# Variants of a minibinder against the geminivirus replication-associated protein

The target is the replication-associated protein from Geminiviridae.

Target sequence: MSQETNQRKKSLVIEGPSRTGKTQWARSLAQHNYWAETVDFSMYDDKALYNVIDDIPFQYLPCKKALLGCQHNYIANEKYRKKQTIKGGIPAIVLCNPDQSYEDAITNWHASFKPWAEDNIIFVKINSSLY

Starting binder sequence: GGFLKIEVTDKNPLESMLALFKLFLGLVSAGTEEELKKLVKKVNEASKNSAPGAKKRYDKFMKKHKEYREKNPEEFNKMTPEEFIALLEKIAKQ

The predicted pose of the binder on its target:
């Protein structure tokens, strides 16, 4: 029962040092939403094929399961902003450095979140510059 | 358990990047768990192979890709993932 035939989309977490080209790679693929510093749902593009979440620490990521689990039609209930329904259903590509590793943060978070992340996230480590 | 993991190195960055783009297509198309596991294995295999001149070919590829993107920003932003992968493979053969 440890394996599941899940047809849900998965998200990528790409961990690597600065200047490895990971942002350039992630942003070169197709039409996407791009968020650095904070996630801003007010400019969410329903035609985007994926989200890029660049250097936002895991603890501050809103709607963690919705974004990382590719959920459809979720509520973006941000503090100080009107609620809005987000179409979703697209993968996220998270970009992080090793000092803010999502893998480490997820491993050390709620015990129930790690099994969920194992089913929904693919971790990519870039060990050296691609440029 | 355990995480599904990929390691990308500088041994063969062009083939690793192309394999990673194909994995992205699988993610967008909601490929099955087994299809995604196969694509993950392909990225890891590409990352372990060493090829002479791999960095030079990768740098040339990235320069051509950057030039295309800068000359055609609206077309680039409207490409489907399949069209984009086809473009990258075309550039890689040059």
């Amino acid at each position: 029962m440890s394996q599941e035939t899940n047809q849900r989309k998965k998200s990528l977490v790409i961990e690597g040092p600065s200047r490895t080209g990971k942002t350039q790679w992630a942003r070169s693929l197709a039409q996407h939403n791009y968020w650095a510093e904070t996630v801003d749902f007010s400019m969410y593009d329903d035609k985007a094929l994926y989200n890029v979440i660049d250097d936002i620490p895991f603890q501050y990521l809103p709607c963690k399961k919705a974004l990382l689990g590719c959920q459809h039609n979720y509520i973006a209930n941000e503090k100080y902003r009107k609620k809005q329904t987000i179409k979703g259903g697209i993968p996220a590509i998270v970009l992080c450095n090793p000092d803010q590793s999502y893998e480490d943060a997820i491993t050390n978070w709620h015990a129930s979140f790690k099994p969920w992340a194992e089913d929904n996230i693919i971790f990519v480590k870039i060990n050296s510059s691609l440029y | 358990g355990g995480f599904l993991k990929i390691e990308v190195t500088d041994k063969n960055p062009l083939e690793s990047m192309l394999a990673l783009f194909k994995l992205f297509l699988g993610l967008v198309s909601a490929g099955t768990e087994e299809e995604l596991k196969k694509l993950v294995k392909k990225v890891n295999e590409a990352s372990k192979n060493s090829a002479p001149g791999a960095k030079k070919r990768y740098d040339k590829f990235m320069k051509k890709h950057k030039e295309y993107r800068e000359k055609n920003p609206e077309e680039f932003n409207k490409m489907t993932p399949e069209e984009f992968i086809a473009l990258l493979e075309k550039i890689a053969k040059q």

All structures here are predicted, and every effect on binding is computed from them rather than measured.

## 1. Gly31Ile and Leu36Ile

With Gly31Ile and Leu36Ile, the binder is predicted to bind more tightly than the starting design. Its loop residue Gly31 has no stable partner, whereas Ile31 forms a main-chain hydrogen bond with target Arg8. In helix 2, Ile36 keeps the leucine's contact with target Lys10 and also reaches Arg8. Replacing a flexible glycine may steady the loop, though either change could be responsible. This variant becomes the parent, the design on which further replacements are made.

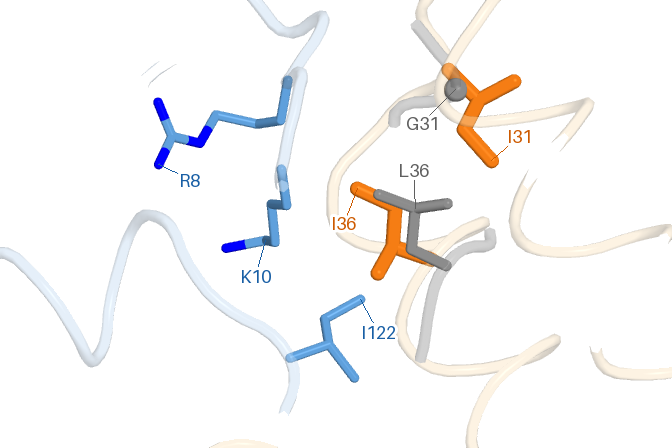
Gly31Ile and Leu36Ile near target Arg8, Lys10 and Ile122, with old side chains gray, new ones orange and target residues blue. Throughout, dashed lines are the polar contacts of just the one model drawn; the text counts only contacts that most of the models share.

## 2. Phe84His

Phe84His is predicted to bind much more tightly than the parent, and is carried forward. Both rings lie against target Ala30 from helix 5, but histidine adds a hydrogen bond to the backbone of target Leu29. The gain could come from that bond or from the easier fit of a smaller ring at the end of the target's helix.

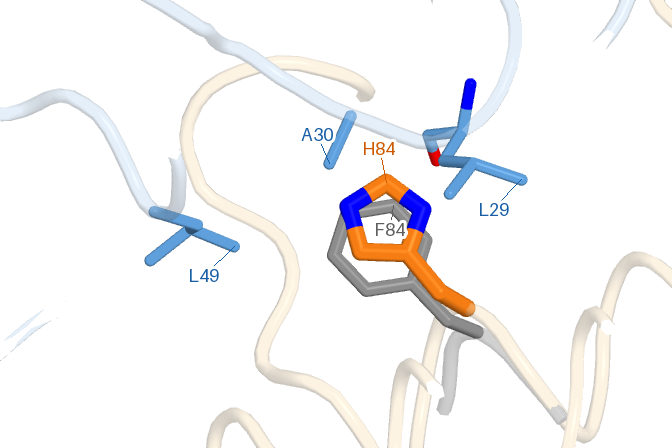
Phe84His beside target Leu29, Ala30 and Leu49.

## 3. Phe21Ile and Phe24Tyr

Combining Phe21Ile with Phe24Tyr gives much weaker predicted binding, so the parent stays. In helix 1, Ile21 still meets target Trp25 and Leu29. Tyr24 holds on to target Leu29, Tyr50 and Ile93 but loses the phenylalanine's contacts with Leu12, Pro91 and Ala92. I suspect the hydroxyl, which is costly to bury in so hydrophobic a pocket, although the two replacements are not separated.

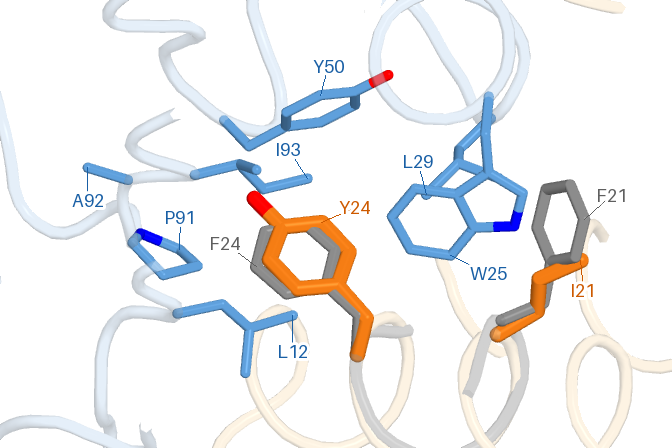
Phe21Ile and Phe24Tyr among target Leu12, Trp25, Leu29, Tyr50 and Ile93.

## 4. Tyr58Phe

Tyr58Phe leaves predicted binding essentially unchanged and is not kept. This helix 3 ring rests on target Leu130 either way, and as phenylalanine it also touches Tyr131. Other contacts come and go with no net benefit, and the hydroxyl appears dispensable.

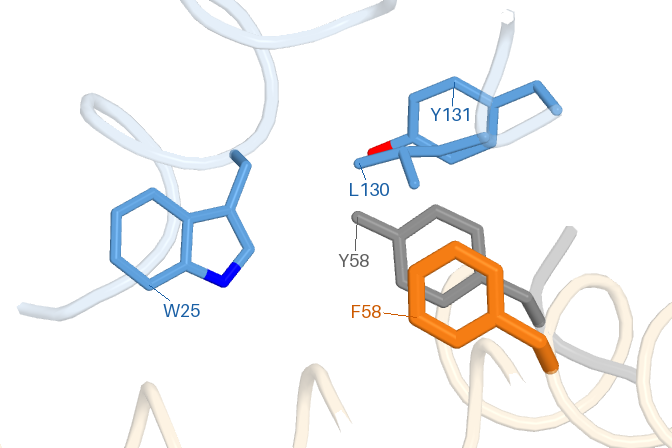
Tyr58Phe with target Trp25, Leu130 and Tyr131.

## 5. Leu4Tyr, Ile31Gln and His65Asn

The variant carrying Leu4Tyr, Ile31Gln and His65Asn is predicted to bind more weakly and is set aside. Tyr4 preserves the leucine's contact with target Ile122 and its backbone pairing with Phe123, and adds Lys10. Gln31 loses the main-chain bond to target Arg8 and only grazes that loop. In helix 3, Asn65 hydrogen-bonds to the backbone of target Ser28, which the histidine leaned against. The loosened loop is a plausible cause, but any of the three could contribute.

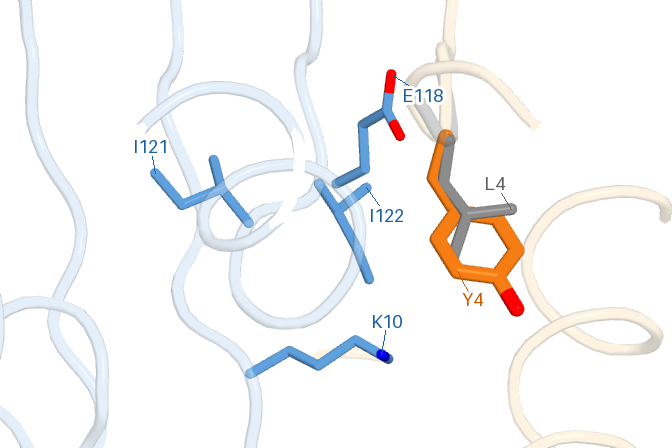
Leu4Tyr near target Lys10, Glu118, Ile121 and Ile122.

## 6. Leu23Glu and Asn77Ser

Predicted binding falls sharply with Leu23Glu and Asn77Ser, and neither is retained. Leu23 in helix 1 only brushes target Ile122, and glutamate finds no lasting partner. In helix 4, Ser77 trades the asparagine's packing against target Gln31 for a backbone hydrogen bond to it. Binder Leu27 and Phe76 also part from target Lys10 and Leu29, respectively. These shifts hardly explain so large a loss; perhaps a charge at position 23 disturbs the binder's own packing.

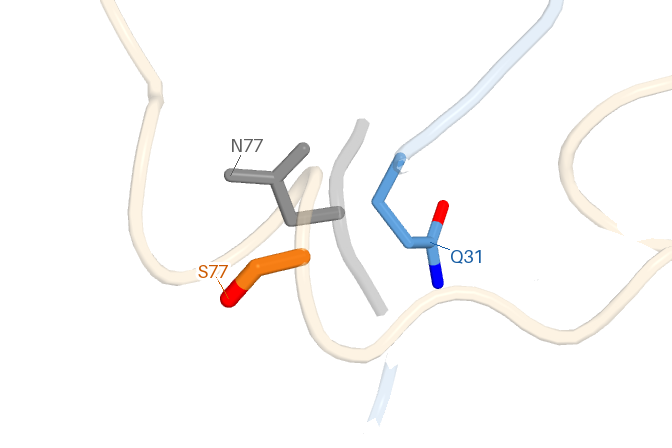
Asn77Ser beside target Gln31.

## 7. Phe21Met and Ile36Tyr

Phe21Met with Ile36Tyr is predicted to bind about as tightly as the parent, which remains in place. Methionine covers target Trp25 and Leu29 as the phenylalanine does, suggesting that position 21 needs no aromatic ring. Tyr36 stays against target Lys10 and adds a hydrogen bond to it, while some contacts with target Ser128 and Leu130 disappear.

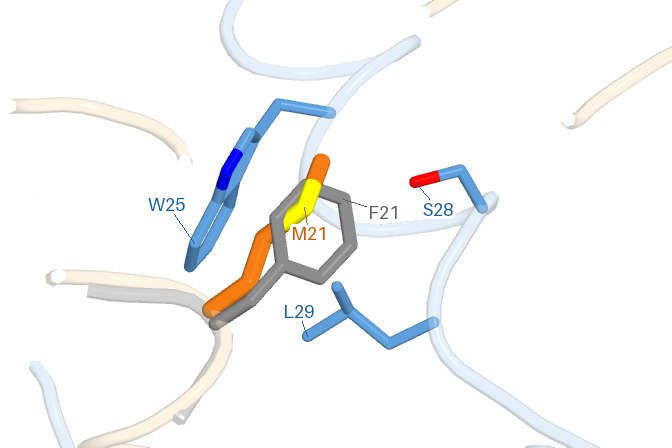
Phe21Met with target Trp25, Ser28 and Leu29.

## 8. Asp10Pro and Met17Leu

Together, Asp10Pro and Met17Leu weaken predicted binding and are dropped. The binder's loop residue Asp10 makes a backbone hydrogen bond to target Ser128; proline, which has no amide hydrogen, loses it and sits against Asn127. In helix 1, Met17 spans target Trp25, Ile126 and Leu130, but the shorter, branched leucine reaches only Trp25. Both changes may loosen the hold on the target's C-terminal tail.

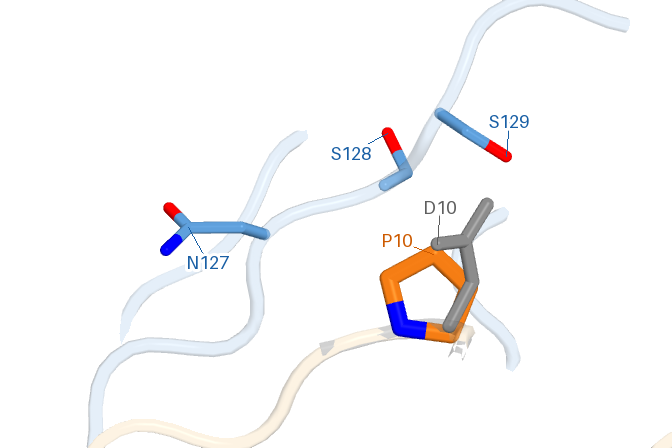
Asp10Pro alongside target Asn127, Ser128 and Ser129.

## 9. Glu7His

Glu7His makes no appreciable difference to predicted binding, so the parent keeps its glutamate. That residue, on the binder's strand, only skims target Lys125 and Asn127, while histidine settles against Lys125. The neighbouring strand pairing runs through backbone atoms, which may be why this side chain matters little.

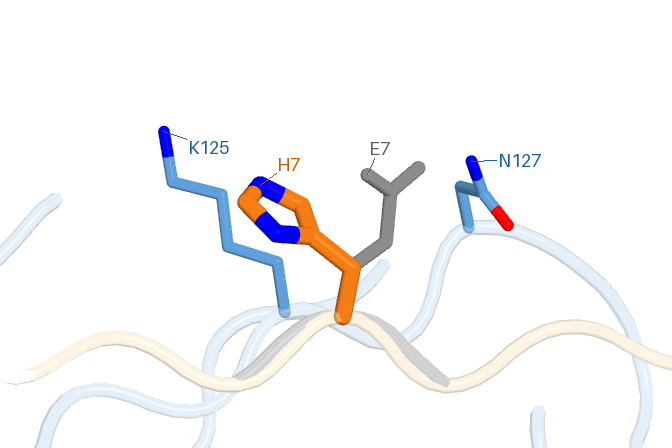
Glu7His next to target Lys125 and Asn127.

## 10. Lys5His and Met62Thr

With Lys5His and Met62Thr, predicted affinity stays level, and the parent is unchanged. On the strand, the salt bridge from Lys5 to target Glu103 gives way to a hydrogen bond and packing from histidine. In helix 3, the short Thr62 loses the methionine's contact with target Gln24, and binder His65 leaves target Ser28. Unless the effects cancel, none of the lost interactions seems essential.

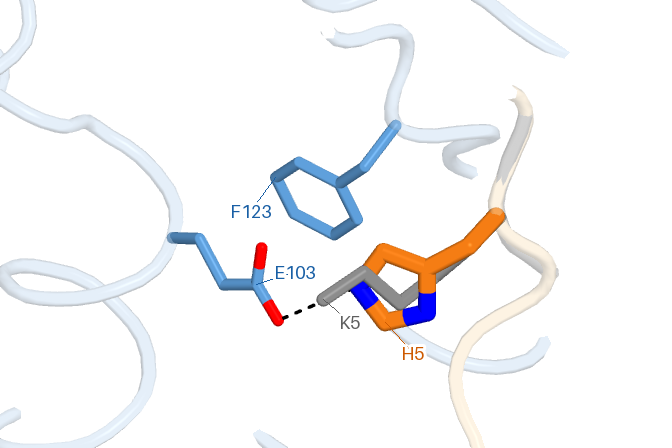
Lys5His near target Glu103 and Phe123.

## 11. Tyr58Phe and His84Leu

Pairing Tyr58Phe with His84Leu yields a variant predicted to bind much like the parent, and it is not adopted. Phe58 again adds target Tyr131 to its contact with Leu130. Leu84 gives up the hydrogen bond to target Leu29 and lies only loosely by Leu29, Ala30 and Leu49. Since Tyr58Phe alone is neutral, that bond looks expendable. The gain in variant 2 may therefore owe more to removing the bulky phenylalanine.

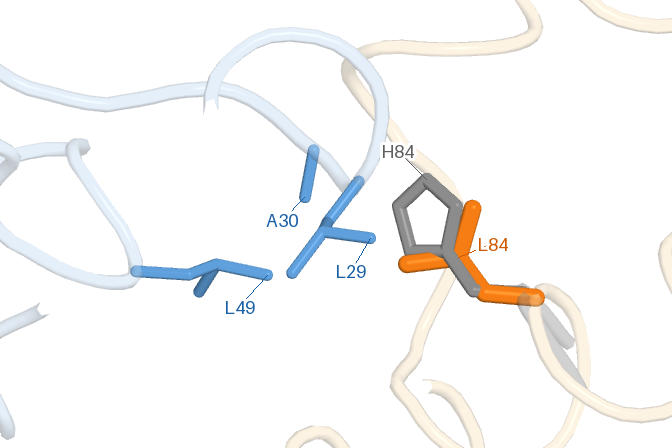
His84Leu with target Leu29, Ala30 and Leu49.

## 12. Met17Leu and Phe24Tyr

A binder with Met17Leu and Phe24Tyr is predicted to bind far more weakly, and goes no further. Leu17 again keeps target Trp25 while losing Ile126 and Leu130. Tyr24 retains most of its pocket this time, missing only target Ala92. Touching the same residues need not be equally favorable, however, as a buried hydroxyl must still shed its water. Both replacements may share the blame.

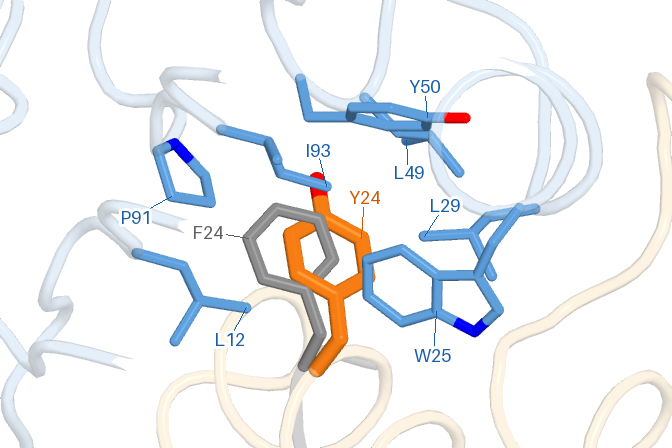
Phe24Tyr among target Leu12, Leu29, Tyr50, Pro91 and Ile93.

## 13. Leu4Phe, Met17Val and Phe21Asp

Leu4Phe, Met17Val and Phe21Asp lower the predicted affinity, so the parent stands. Phe4 behaves like the earlier tyrosine, preserving the leucine's interactions and adding target Lys10. Val17 loses target Ile126 and scarcely reaches Trp25 or Leu130. Asp21 remains against target Leu29 but exchanges packing on Trp25 for a hydrogen bond. Reduced reach at 17 and a charge on a nonpolar surface at 21 are both reasonable suspects.

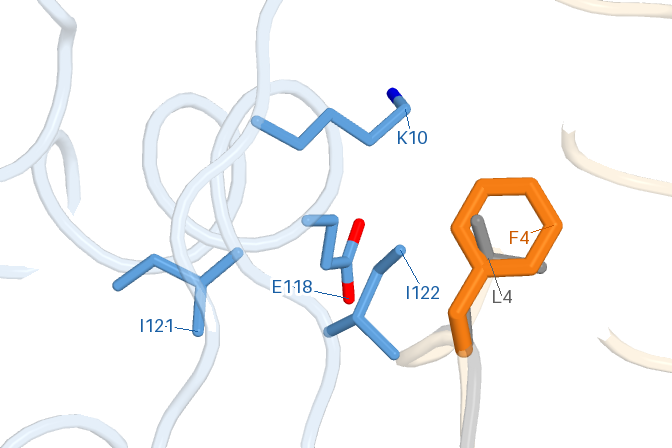
Leu4Phe beside target Lys10, Glu118, Ile121 and Ile122.

## 14. Phe3Ala and Val8Ile

Predicted binding holds steady with Phe3Ala and Val8Ile, and neither is taken forward. In the binder's N-terminal loop, alanine keeps target Glu118 and Phe123 but loses the ring's contacts with Glu103, Lys114 and Ala117. On the strand, Ile8 retains the valine's backbone bond to target Lys125, adds another to Asn127 and touches Ile126. Either that gain offsets the loss, or binder Phe3 contributes less than its footprint suggests.

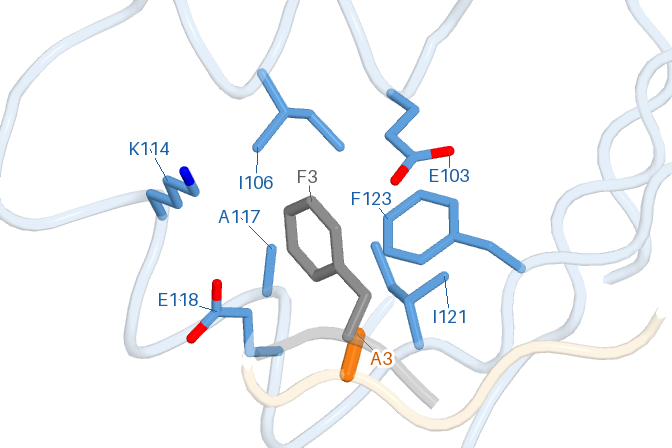
Phe3Ala with target Glu103, Lys114, Ala117, Glu118 and Phe123.

## 15. Val8Trp, Leu20Met and Phe24Tyr

The combination of Val8Trp, Leu20Met and Phe24Tyr is predicted to bind much more weakly and is discarded. Trp8 keeps the backbone bond to target Lys125 and spreads across Trp25, Val124, Ile126 and Leu130. Met20 in helix 1 meets target Trp25 and Val124, as leucine does. Tyr24 finds a hydrogen bond to the backbone of target Leu49 but loses Leu12, Pro91 and Ala92. This tyrosine is the common thread with variants 3 and 12, though crowding by the tryptophan could also count.

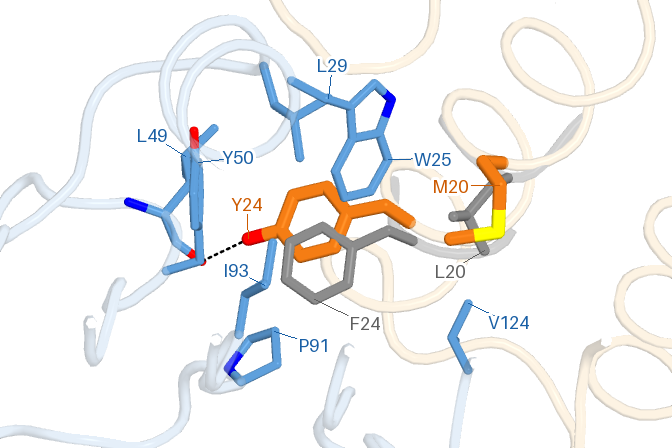
Phe24Tyr and Leu20Met near target Trp25, Leu29, Leu49, Tyr50 and Val124.

## 16. Phe21Ala, Ala30Gly and Asp59Arg

Phe21Ala, Ala30Gly and Asp59Arg give tighter predicted binding, and all three pass into the new parent. Ala21 still touches target Trp25 but no longer Leu29. Binder Gly30 loses the alanine's packing against target Lys9 and only brushes that loop. In helix 3, Arg59 lies against target Tyr131, which aspartate hardly reaches, and nearby binder Lys55 gains contact with target Leu130 and a hydrogen bond to the Ser129 backbone. A better grip on the tail is an attractive explanation, but no replacement is isolated.

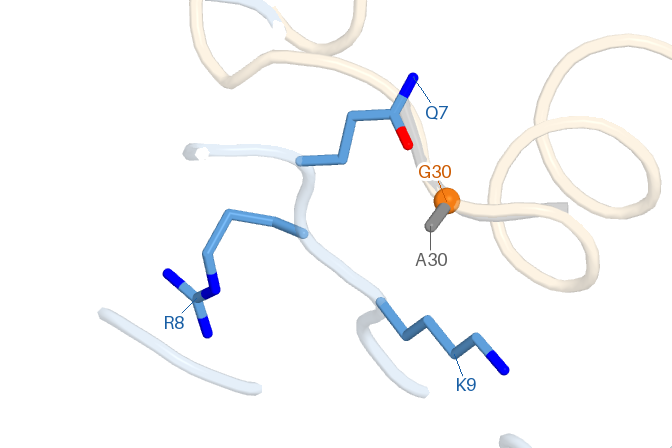
Ala30Gly alongside target Gln7, Arg8 and Lys9.

## 17. Lys5Glu and Leu27Phe

Lys5Glu with Leu27Phe is predicted to bind about as well as the new parent and is not kept. Glu5 replaces the salt bridge to target Glu103 with a close pair of like charges. In helix 1, Phe27 extends the leucine's contact with target Lys10 to Lys9, Pro91 and Ile122. Extra packing may balance the repulsion, or both effects may be small.

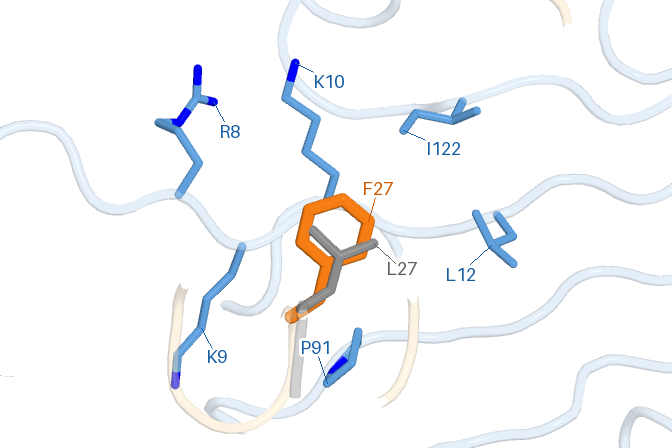
Leu27Phe among target Lys9, Lys10, Pro91 and Ile122.

## What this target wants from a binder

The best design is variant 16, which is predicted to bind far more tightly than the start and has a confidently modelled interface. It carries Phe21Ala, Ala30Gly, Gly31Ile, Leu36Ile, Asp59Arg and Phe84His.

Final binder sequence: GGFLKIEVTDKNPLESMLALAKLFLGLVSGITEEEIKKLVKKVNEASKNSAPGAKKRYRKFMKKHKEYREKNPEEFNKMTPEEHIALLEKIAKQ

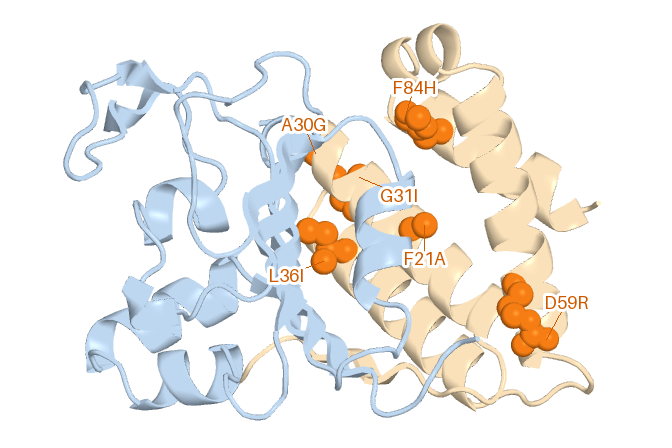
The final complex, with the target pale blue, the binder pale orange and side chains that differ from the start as orange spheres.

The predictions favor a binder whose residues 4 to 8 pair through their backbone with target Phe123 and Lys125, while helix 1 covers the adjacent hydrophobic surface. There they favor phenylalanine at 24, in the pocket around target Leu29, Tyr50 and Ile93, and a long, flexible methionine at 17 to bridge target Trp25 and Leu130. Leucines are retained at 20 and 23, and position 21 can be as small as alanine.

Around that core, the preferred designs have Ile31 bonded through its backbone to target Arg8, and the best adds Lys55 and Arg59 contacts along the target's tail. Position 84 does better with histidine, or apparently leucine, than with phenylalanine. Binder positions 5, 7, 58 and 62 seem tolerant of the replacements tried.

The predictions argue against tyrosine at 24, shorter branched residues at 17 and, more tentatively, acidic residues at 21 or 23, proline at 10 and glutamine at 31. Each of these cautions is inferred from variants with several replacements.